# A nanobody interface on D,D-heptose 1,7-bisphosphate phosphatase

A surface that mixes nonpolar side chains with carboxylates and exposed backbone poses a chemical problem: a binder must cover the greasy groups without leaving the polar ones stripped of water and unpaired. The site studied here, on D,D-heptose 1,7-bisphosphate phosphatase from Deltaproteobacteria, was such a surface, with a helical face lying beside a loop and a strand. All structures and effects on binding described below were computed predictions, not measurements.

Target sequence: MKKTNKRAVFLDRDGTINVEVGYLARPEDFVLIDGAAEAIRLLNDAGFAVIVVSNQSGVARGYFTEEDVMKVNDKMLFELNVKGAFVDAVYYCPHHPDFGSGEYGVDCDCRKPKAGMVKKAEEEFGVSIDGSFVVGDHKGDIELGKNIGAKTVLLLSGHGAEEAEKLKAEGIVPDHTCEDLLSAVKYILGS

Starting nanobody (VHH) sequence: QVQLQESGGGLVQAGGSLRLSCAASERTSDFYVMGWFRQAPGREREFLAQINWLLGTAYYAESVKDRTTISRDNAKNTVYLEMNNLNADDTGIYFCAAVRRLTWLTVGNADYWGQGTQVTVSS

The predicted pose of the binder on its target:
Amino acid sequence: MKKTNKRAVFLDRDGTINVEVGYLARPEDFVLIDGAAEAIRLLNDAGFAVIVVSNQSGVARGYFTEEDVMKVNDKMLFELNVKGAFVDAVYYCPHHPDFGSGEYGVDCDCRKPKAGMVKKAEEEFGVSIDGSFVVGDHKGDIELGKNIGAKTVLLLSGHGAEEAEKLKAEGIVPDHTCEDLLSAVKYILGS
Amino acid sequence: QVQLQESGGGLVQAGGSLRLSCAASERTSDFYVMGWFRQAPGREREFLAQINWLLGTAYYAESVKDRTTISRDNAKNTVYLEMNNLNADDTGIYFCAAVRRLTWLTVGNADYWGQGTQVTVSS
């Protein structure tokens, strides 16, 4: 694994890269959000490591399997590649402490806002958290960014409008809020 | 230490077919994908195809998808490339590659490379 020392952008998947459909399980249901591939390509061109970190509690809930998660992630990587964009690595958490049984019904270290997936990316890629960003449509993405000392961008796509109200109620302020990933990347590149 | 070894290259007539093999020296169960690239004389290495090792799902470069098949034999730790209707532009060195992490296989992110096998297409 090549260590880069690059700044990173940690992206949520559902509602950030692809249209939110609730527990996306099949690759044929995967649809890129308009502008998402362009946004990722701009990050690629600017020298950021682009790393997907997603909670996939549907595995713990029994709605789909880890194999299903891999099929959807394969489709994402293919669709991005067709549009000239790439993601440097994909991590996901299949666990949930309240929903599931056996190996998935655990209070793991990888479920956002815990930092386990980011720590794994640091170990495997050597990315710099200083100057890095966490981007997503959920409160957990903002909390993850705060927990690791990265800058935070809340997207209003997907669940973001609802999540913005939760953050406001808790006094948690993202570094930036915008409509979609392309807008977020324009902010990141202007920083 | 994993080693990848290509075989099946050589001289092929225009309009003919090639079938290449790539054997891994050790168990490949932790690979995400294996795939094939080629390098024509004086050109950069180009992606041809990849196959998800666990799932068997294959993806192809648009320029060759009509006449190319990638397949695998997990028991033999071997990936295959078949390409039909060859022409002079298919001349080059064909390389096998693999990556462990969940990413698209590229020249820059491959963890393992074979040494390559020459394919020469004659008229």

Residues were numbered sequentially along each chain, not by an antibody scheme. In the starting model, binder Y32 (CDR1), N52, L55 and Y59 (CDR2), and W104 (CDR3) met the target helix along E67 to N81. Binder R101, L102 and T103 hydrogen-bonded to the backbone of target D88, V90 and V87, respectively. Each step modified the parent sequence, meaning the best design up to that point.

## The helix face and its neighbouring loop

The first step, T57I, was expected to leave affinity essentially unchanged. Binder T57 had no persistent contact with the target, and isoleucine only grazed target K71 and D74. The substitution was not kept.

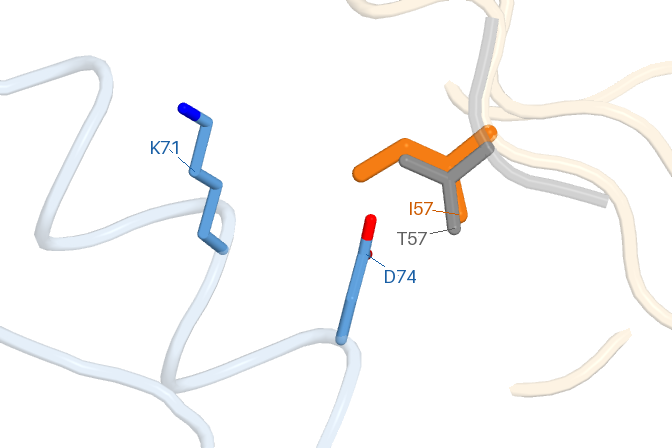
T57I is shown with the old side chain in gray, the new one in orange, and target K71 and D74 in blue. Dashes in these pictures mark polar contacts in a single prediction; a bond that most other predictions lack is treated as absent in the text.

Y59I was predicted to reduce affinity greatly. The binder's tyrosine had rested against target F78, whereas the isoleucine variant could not be placed reliably on the target. A branched aliphatic group may have been a poor replacement for a flat ring beside phenylalanine.

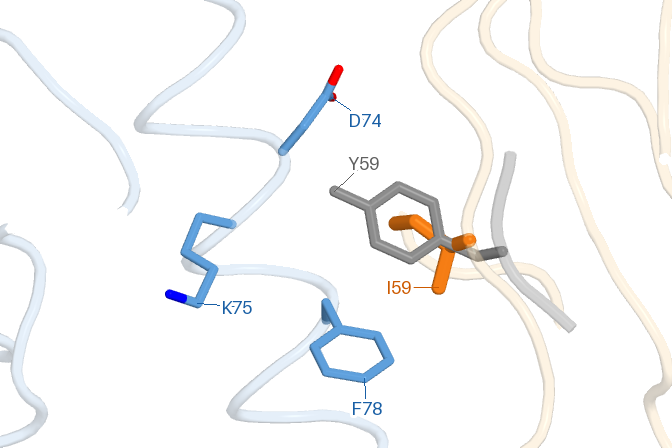
Y59I is shown with target D74, K75 and F78.

With W104Y, a large loss of affinity was also expected. Binder W104 had covered target L77, F78 and N81, and no dependable bound arrangement emerged with tyrosine. Aromatic character alone appeared insufficient, perhaps because this patch needed the breadth of an indole.

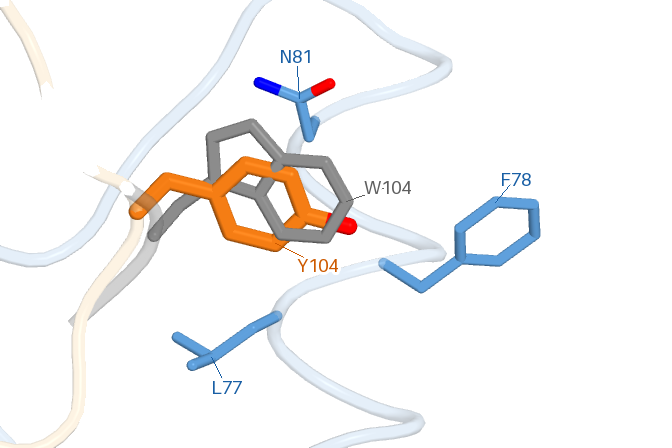
W104Y appears beside target L77, F78 and N81.

The substitution T103R was expected to reduce affinity sharply. Binder T103 had hydrogen-bonded to the backbone of target V87, but arginine left the binding geometry uncertain. A long, charged side chain may not have fitted so close to the target's loop. The starting design remained the parent sequence.

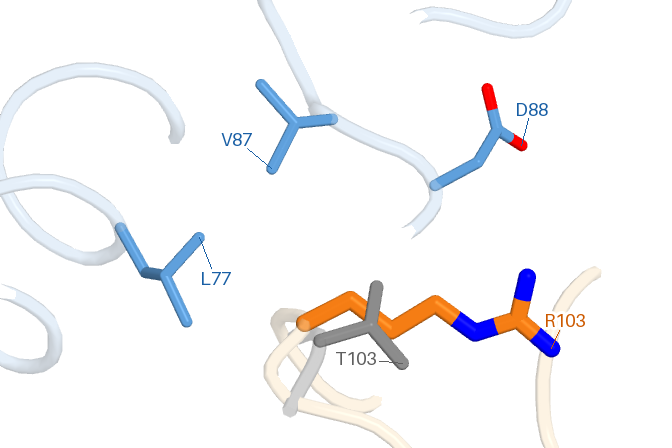
T103R is drawn with target L77, V87 and D88.

The next step combined T57I with Y59H and was expected to enhance affinity. Binder I57 lay against target D74, where threonine had made no lasting contact. Binder H59 preserved the contact with target F78 and also reached D74, forming a hydrogen bond to it. Meanwhile, binder Y32 and N52 lost their hydrogen bonds to D74, and Y32 no longer pressed against it.

An imidazole can offer a ring to phenylalanine and a hydrogen-bond donor to a carboxylate, which plausibly suited this site. Since T57I alone had been neutral, histidine appeared necessary for the gain, although isoleucine might have assisted it. Both substitutions entered the parent sequence.

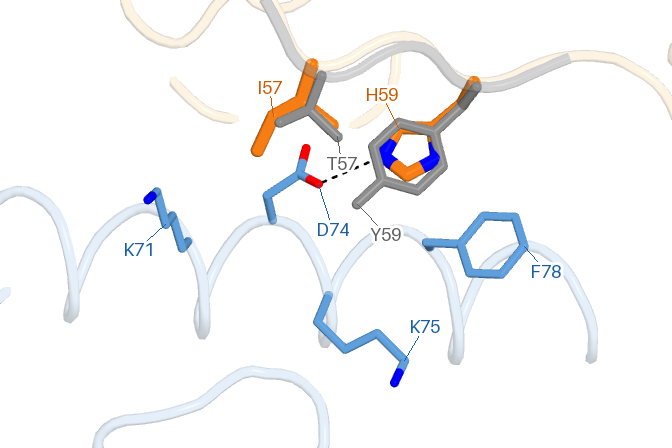
T57I and Y59H are shown with target K71, D74, K75 and F78.

## CDR2 and the margins of the interface

W53P was predicted to enhance affinity and was carried forward. Neither residue at binder position 53 touched the target consistently, although binder Y32 regained its hydrogen bond to target D74. Proline restricts backbone motion and may have favoured a useful CDR2 shape, but direct contacts did not explain the gain.

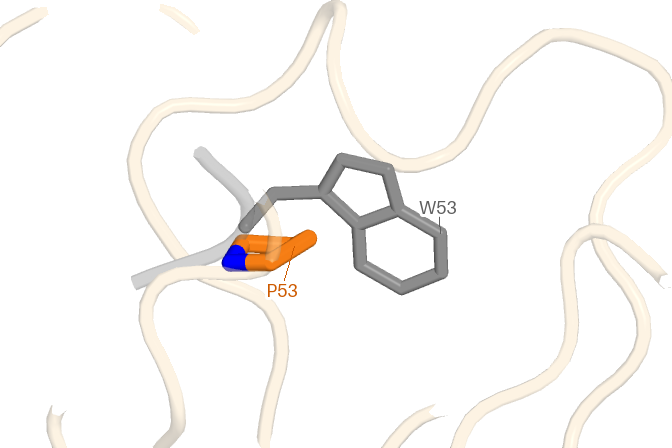
W53P is shown with no target residue near enough to be drawn.

Shortening a side chain through I57V was expected to reduce affinity. In this parent sequence, binder I57 brushed target K71 and D74, while valine brushed only D74. The shorter reach may have mattered, though such faint contacts were thin evidence. Isoleucine was retained.

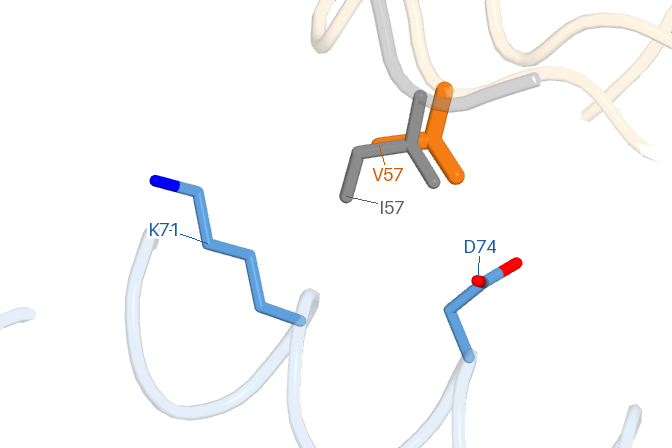
I57V appears with target K71 and D74.

For H59D, the predicted reduction in affinity was large. Binder H59 had hydrogen-bonded to target D74 and leaned on F78, whereas aspartate yielded no trustworthy complex. Removing the ring and placing a carboxylate near D74 probably combined lost packing with charge repulsion.

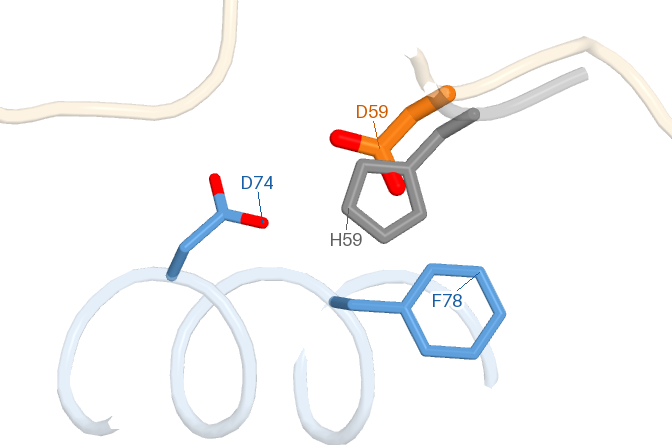
H59D is drawn beside target D74 and F78.

Y112Q, in CDR3, was expected to lower affinity and was discarded. Neither tyrosine nor glutamine at this binder position engaged the target steadily, so the contacts offered no explanation.

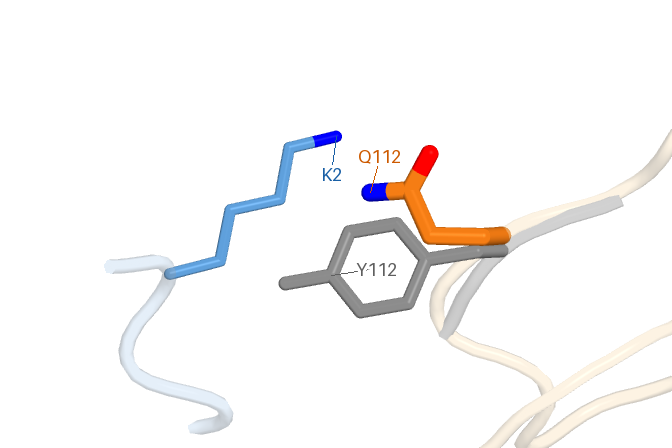
Y112Q is shown with target K2.

The reversion H59Y was expected to reduce affinity substantially. Tyrosine still met target F78 but lost both the hydrogen bond and the packing with D74. New contacts from binder Y32 to target D74 and from binder L102 to target N73 evidently did not compensate. This step isolated the value of histidine, which stayed in the parent sequence.

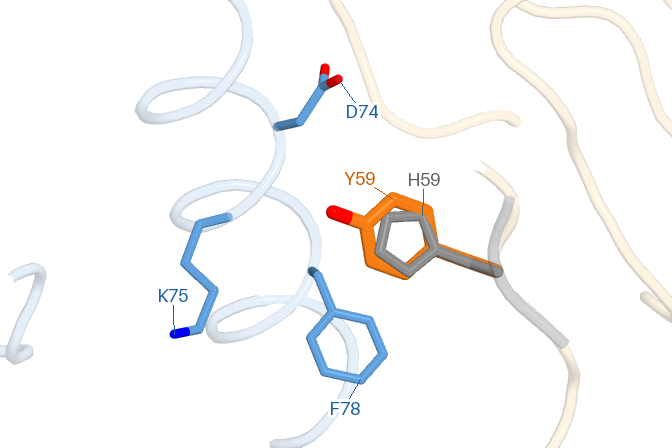
H59Y appears with target D74, K75 and F78.

## The strand edge and the adjacent helix

L102M was expected to enhance affinity, and it became part of the parent sequence. Binder L102 had sat against target M70 and V90. Methionine instead contacted target N73, V90 and Y92 while preserving the backbone-to-backbone hydrogen bond with V90. Its longer, flexible side chain may have fitted better between helix and strand. Elsewhere, binder I57 settled against target D74, and binder Y32 lost its hydrogen bond to that residue.

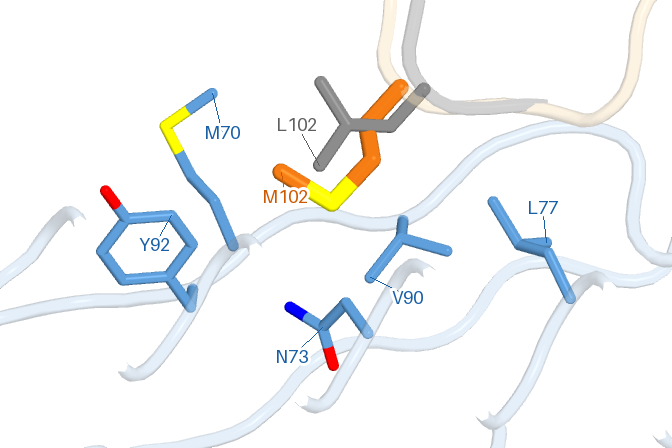
L102M is shown among target M70, N73, L77, V90 and Y92.

When H59Y was repeated in this background, it was predicted to reduce affinity, though less severely than before. Tyrosine now contacted both target D74 and F78 but still lacked histidine's hydrogen bond. Binder Y32 recovered its own bond to D74, while binder I57 lost its packing there. Both reversions thus suggested that the hydrogen bond from position 59 mattered, and histidine was kept.

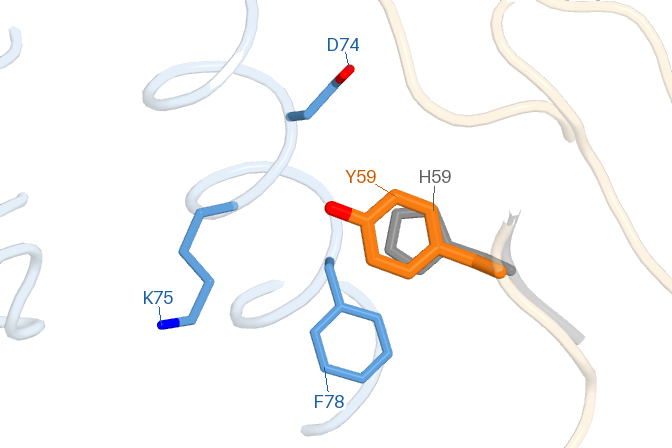
H59Y is drawn with target D74, K75 and F78.

A fall in affinity was expected from L55W. Binder L55 had spanned target E67, M70 and K71, but tryptophan missed K71, and neighbouring binder L54 lost contact with target M70. The bulkier ring may have disturbed the seating of CDR2 on the helix, and it was not adopted.

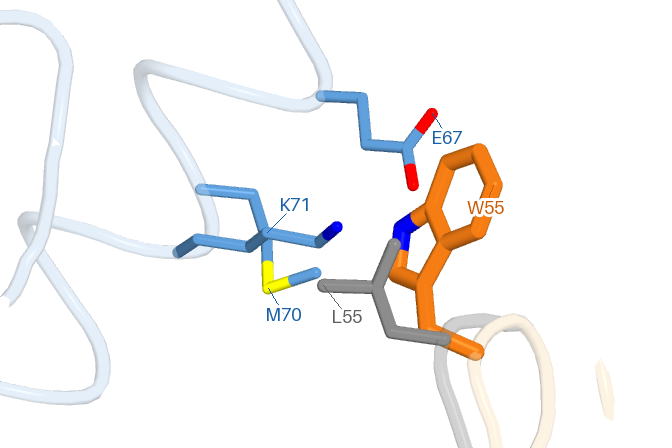
L55W appears beside target E67, M70 and K71.

Y32R was likewise expected to reduce affinity. Binder Y32 had lain across target M70 and L77, whereas arginine found no stable partner, presumably because a charged group suited that nonpolar patch poorly. Binder M102 also shifted, gaining contacts with target M70, D74 and L77 while leaving Y92. The parent sequence kept its tyrosine.

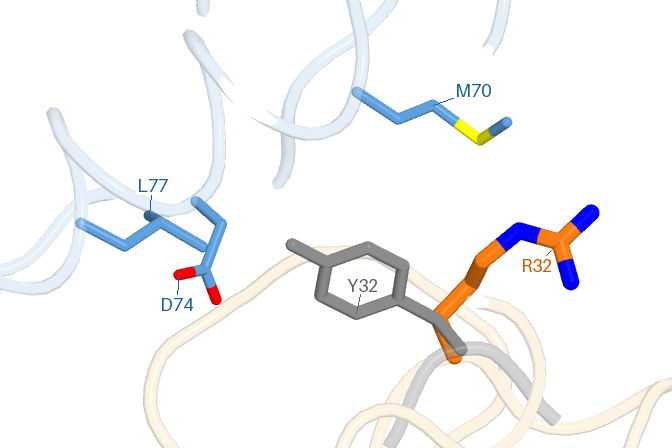
Y32R is shown with target M70, D74 and L77.

## CDR3 along the target loop

The step R101F was predicted to weaken binding and was not retained. Binder R101 had hydrogen-bonded to the backbone of target D88 and rested on F125. Phenylalanine contacted target K2, E124 and F125, but the hydrogen bond disappeared, as did the contacts of binder Y32 with target M70 and binder L55 with target K71. Broader local packing apparently did not repay these losses.

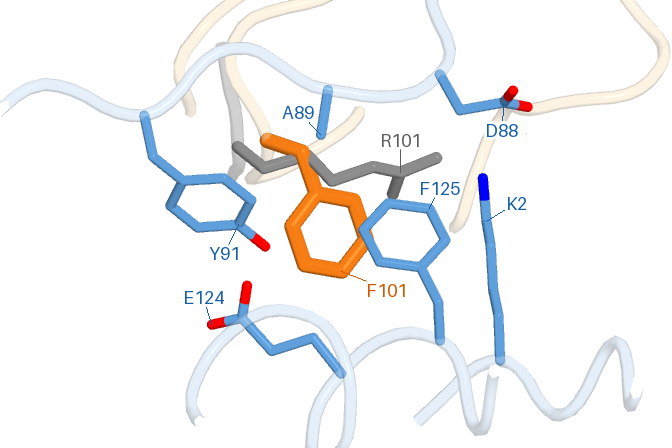
R101F is drawn with target residues including K2, D88, E124 and F125.

Together, H59L and T103Q were expected to reduce affinity greatly. In the parent sequence, binder H59 engaged target D74 and F78, and binder T103 hydrogen-bonded to the backbone of target V87 and D88. The variant had no reliable placement. Leucine lacked histidine's hydrogen-bonding ring and glutamine may have been too long, but their effects could not be separated.

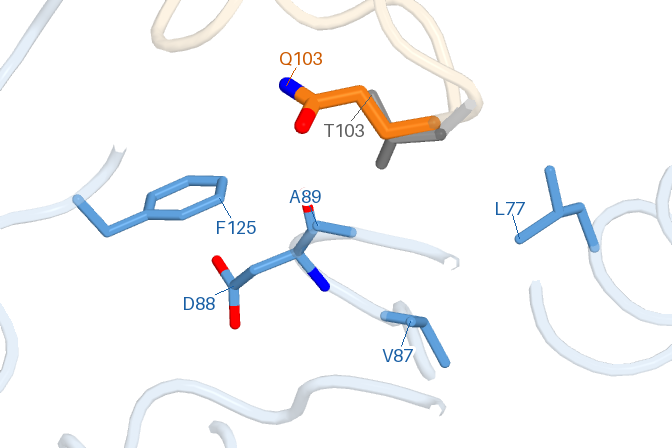
T103Q appears with target L77, V87, D88, A89 and F125.

Pairing R101L with W104K brought a large expected reduction in affinity, and the parent sequence stood. Binder R101 had engaged target D88 and F125, and binder W104 had covered target L77, F78 and N81. Without them, no convincing complex was obtained. Losing arginine's polar tip or placing lysine on a largely nonpolar patch could each have contributed.

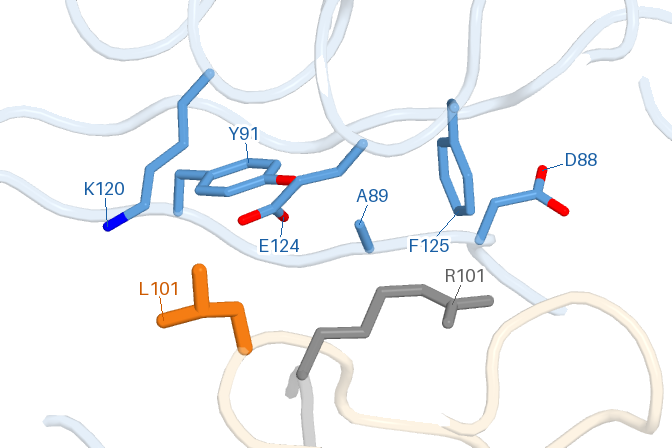
R101L is shown with target residues including D88, E124 and F125.

## The interface as a whole

The best design carried W53P, T57I, Y59H and L102M. Its interface was modelled with confidence, and the substitutions together were expected to enhance affinity greatly over the starting nanobody.

Final sequence: QVQLQESGGGLVQAGGSLRLSCAASERTSDFYVMGWFRQAPGREREFLAQINPLLGIAHYAESVKDRTTISRDNAKNTVYLEMNNLNADDTGIYFCAAVRRMTWLTVGNADYWGQGTQVTVSS

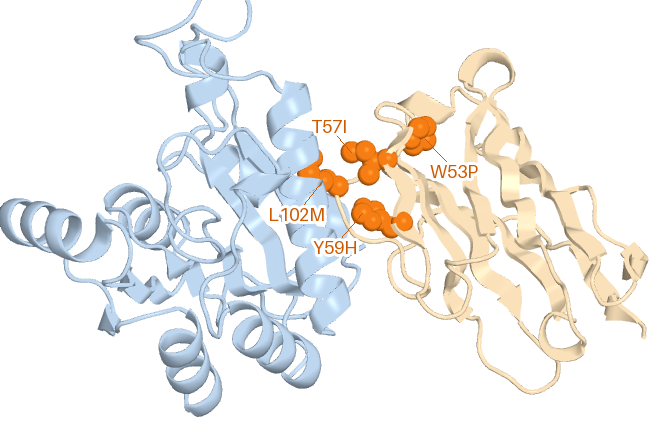
The whole final complex is shown with the target in pale blue, the binder in pale orange, and side chains that differ from the start as orange spheres.

Along the target helix, the predictions favoured nonpolar cover combined with a well-placed polar ring. Binder H59 supplied that ring, bonding to target D74 while touching F78. Around it, the preferred binder residues were a broad tryptophan at 104 over target L77, F78 and N81, tyrosine at 32 over target M70 and L77, and medium-sized aliphatic residues at 55 and 57. Proline at 53 and tyrosine at 112 were favoured despite having no steady target contact.

Along the target loop and strand, the predictions favoured hydrogen bonds to the backbone, made by arginine at binder position 101, a flexible methionine at 102 that also reached target Y92, and a compact threonine at 103. They argued against acidic or aliphatic residues or tyrosine at 59, tryptophan at 55, valine at 57, arginine at 32 or 103, phenylalanine at 101, and a smaller ring at 104.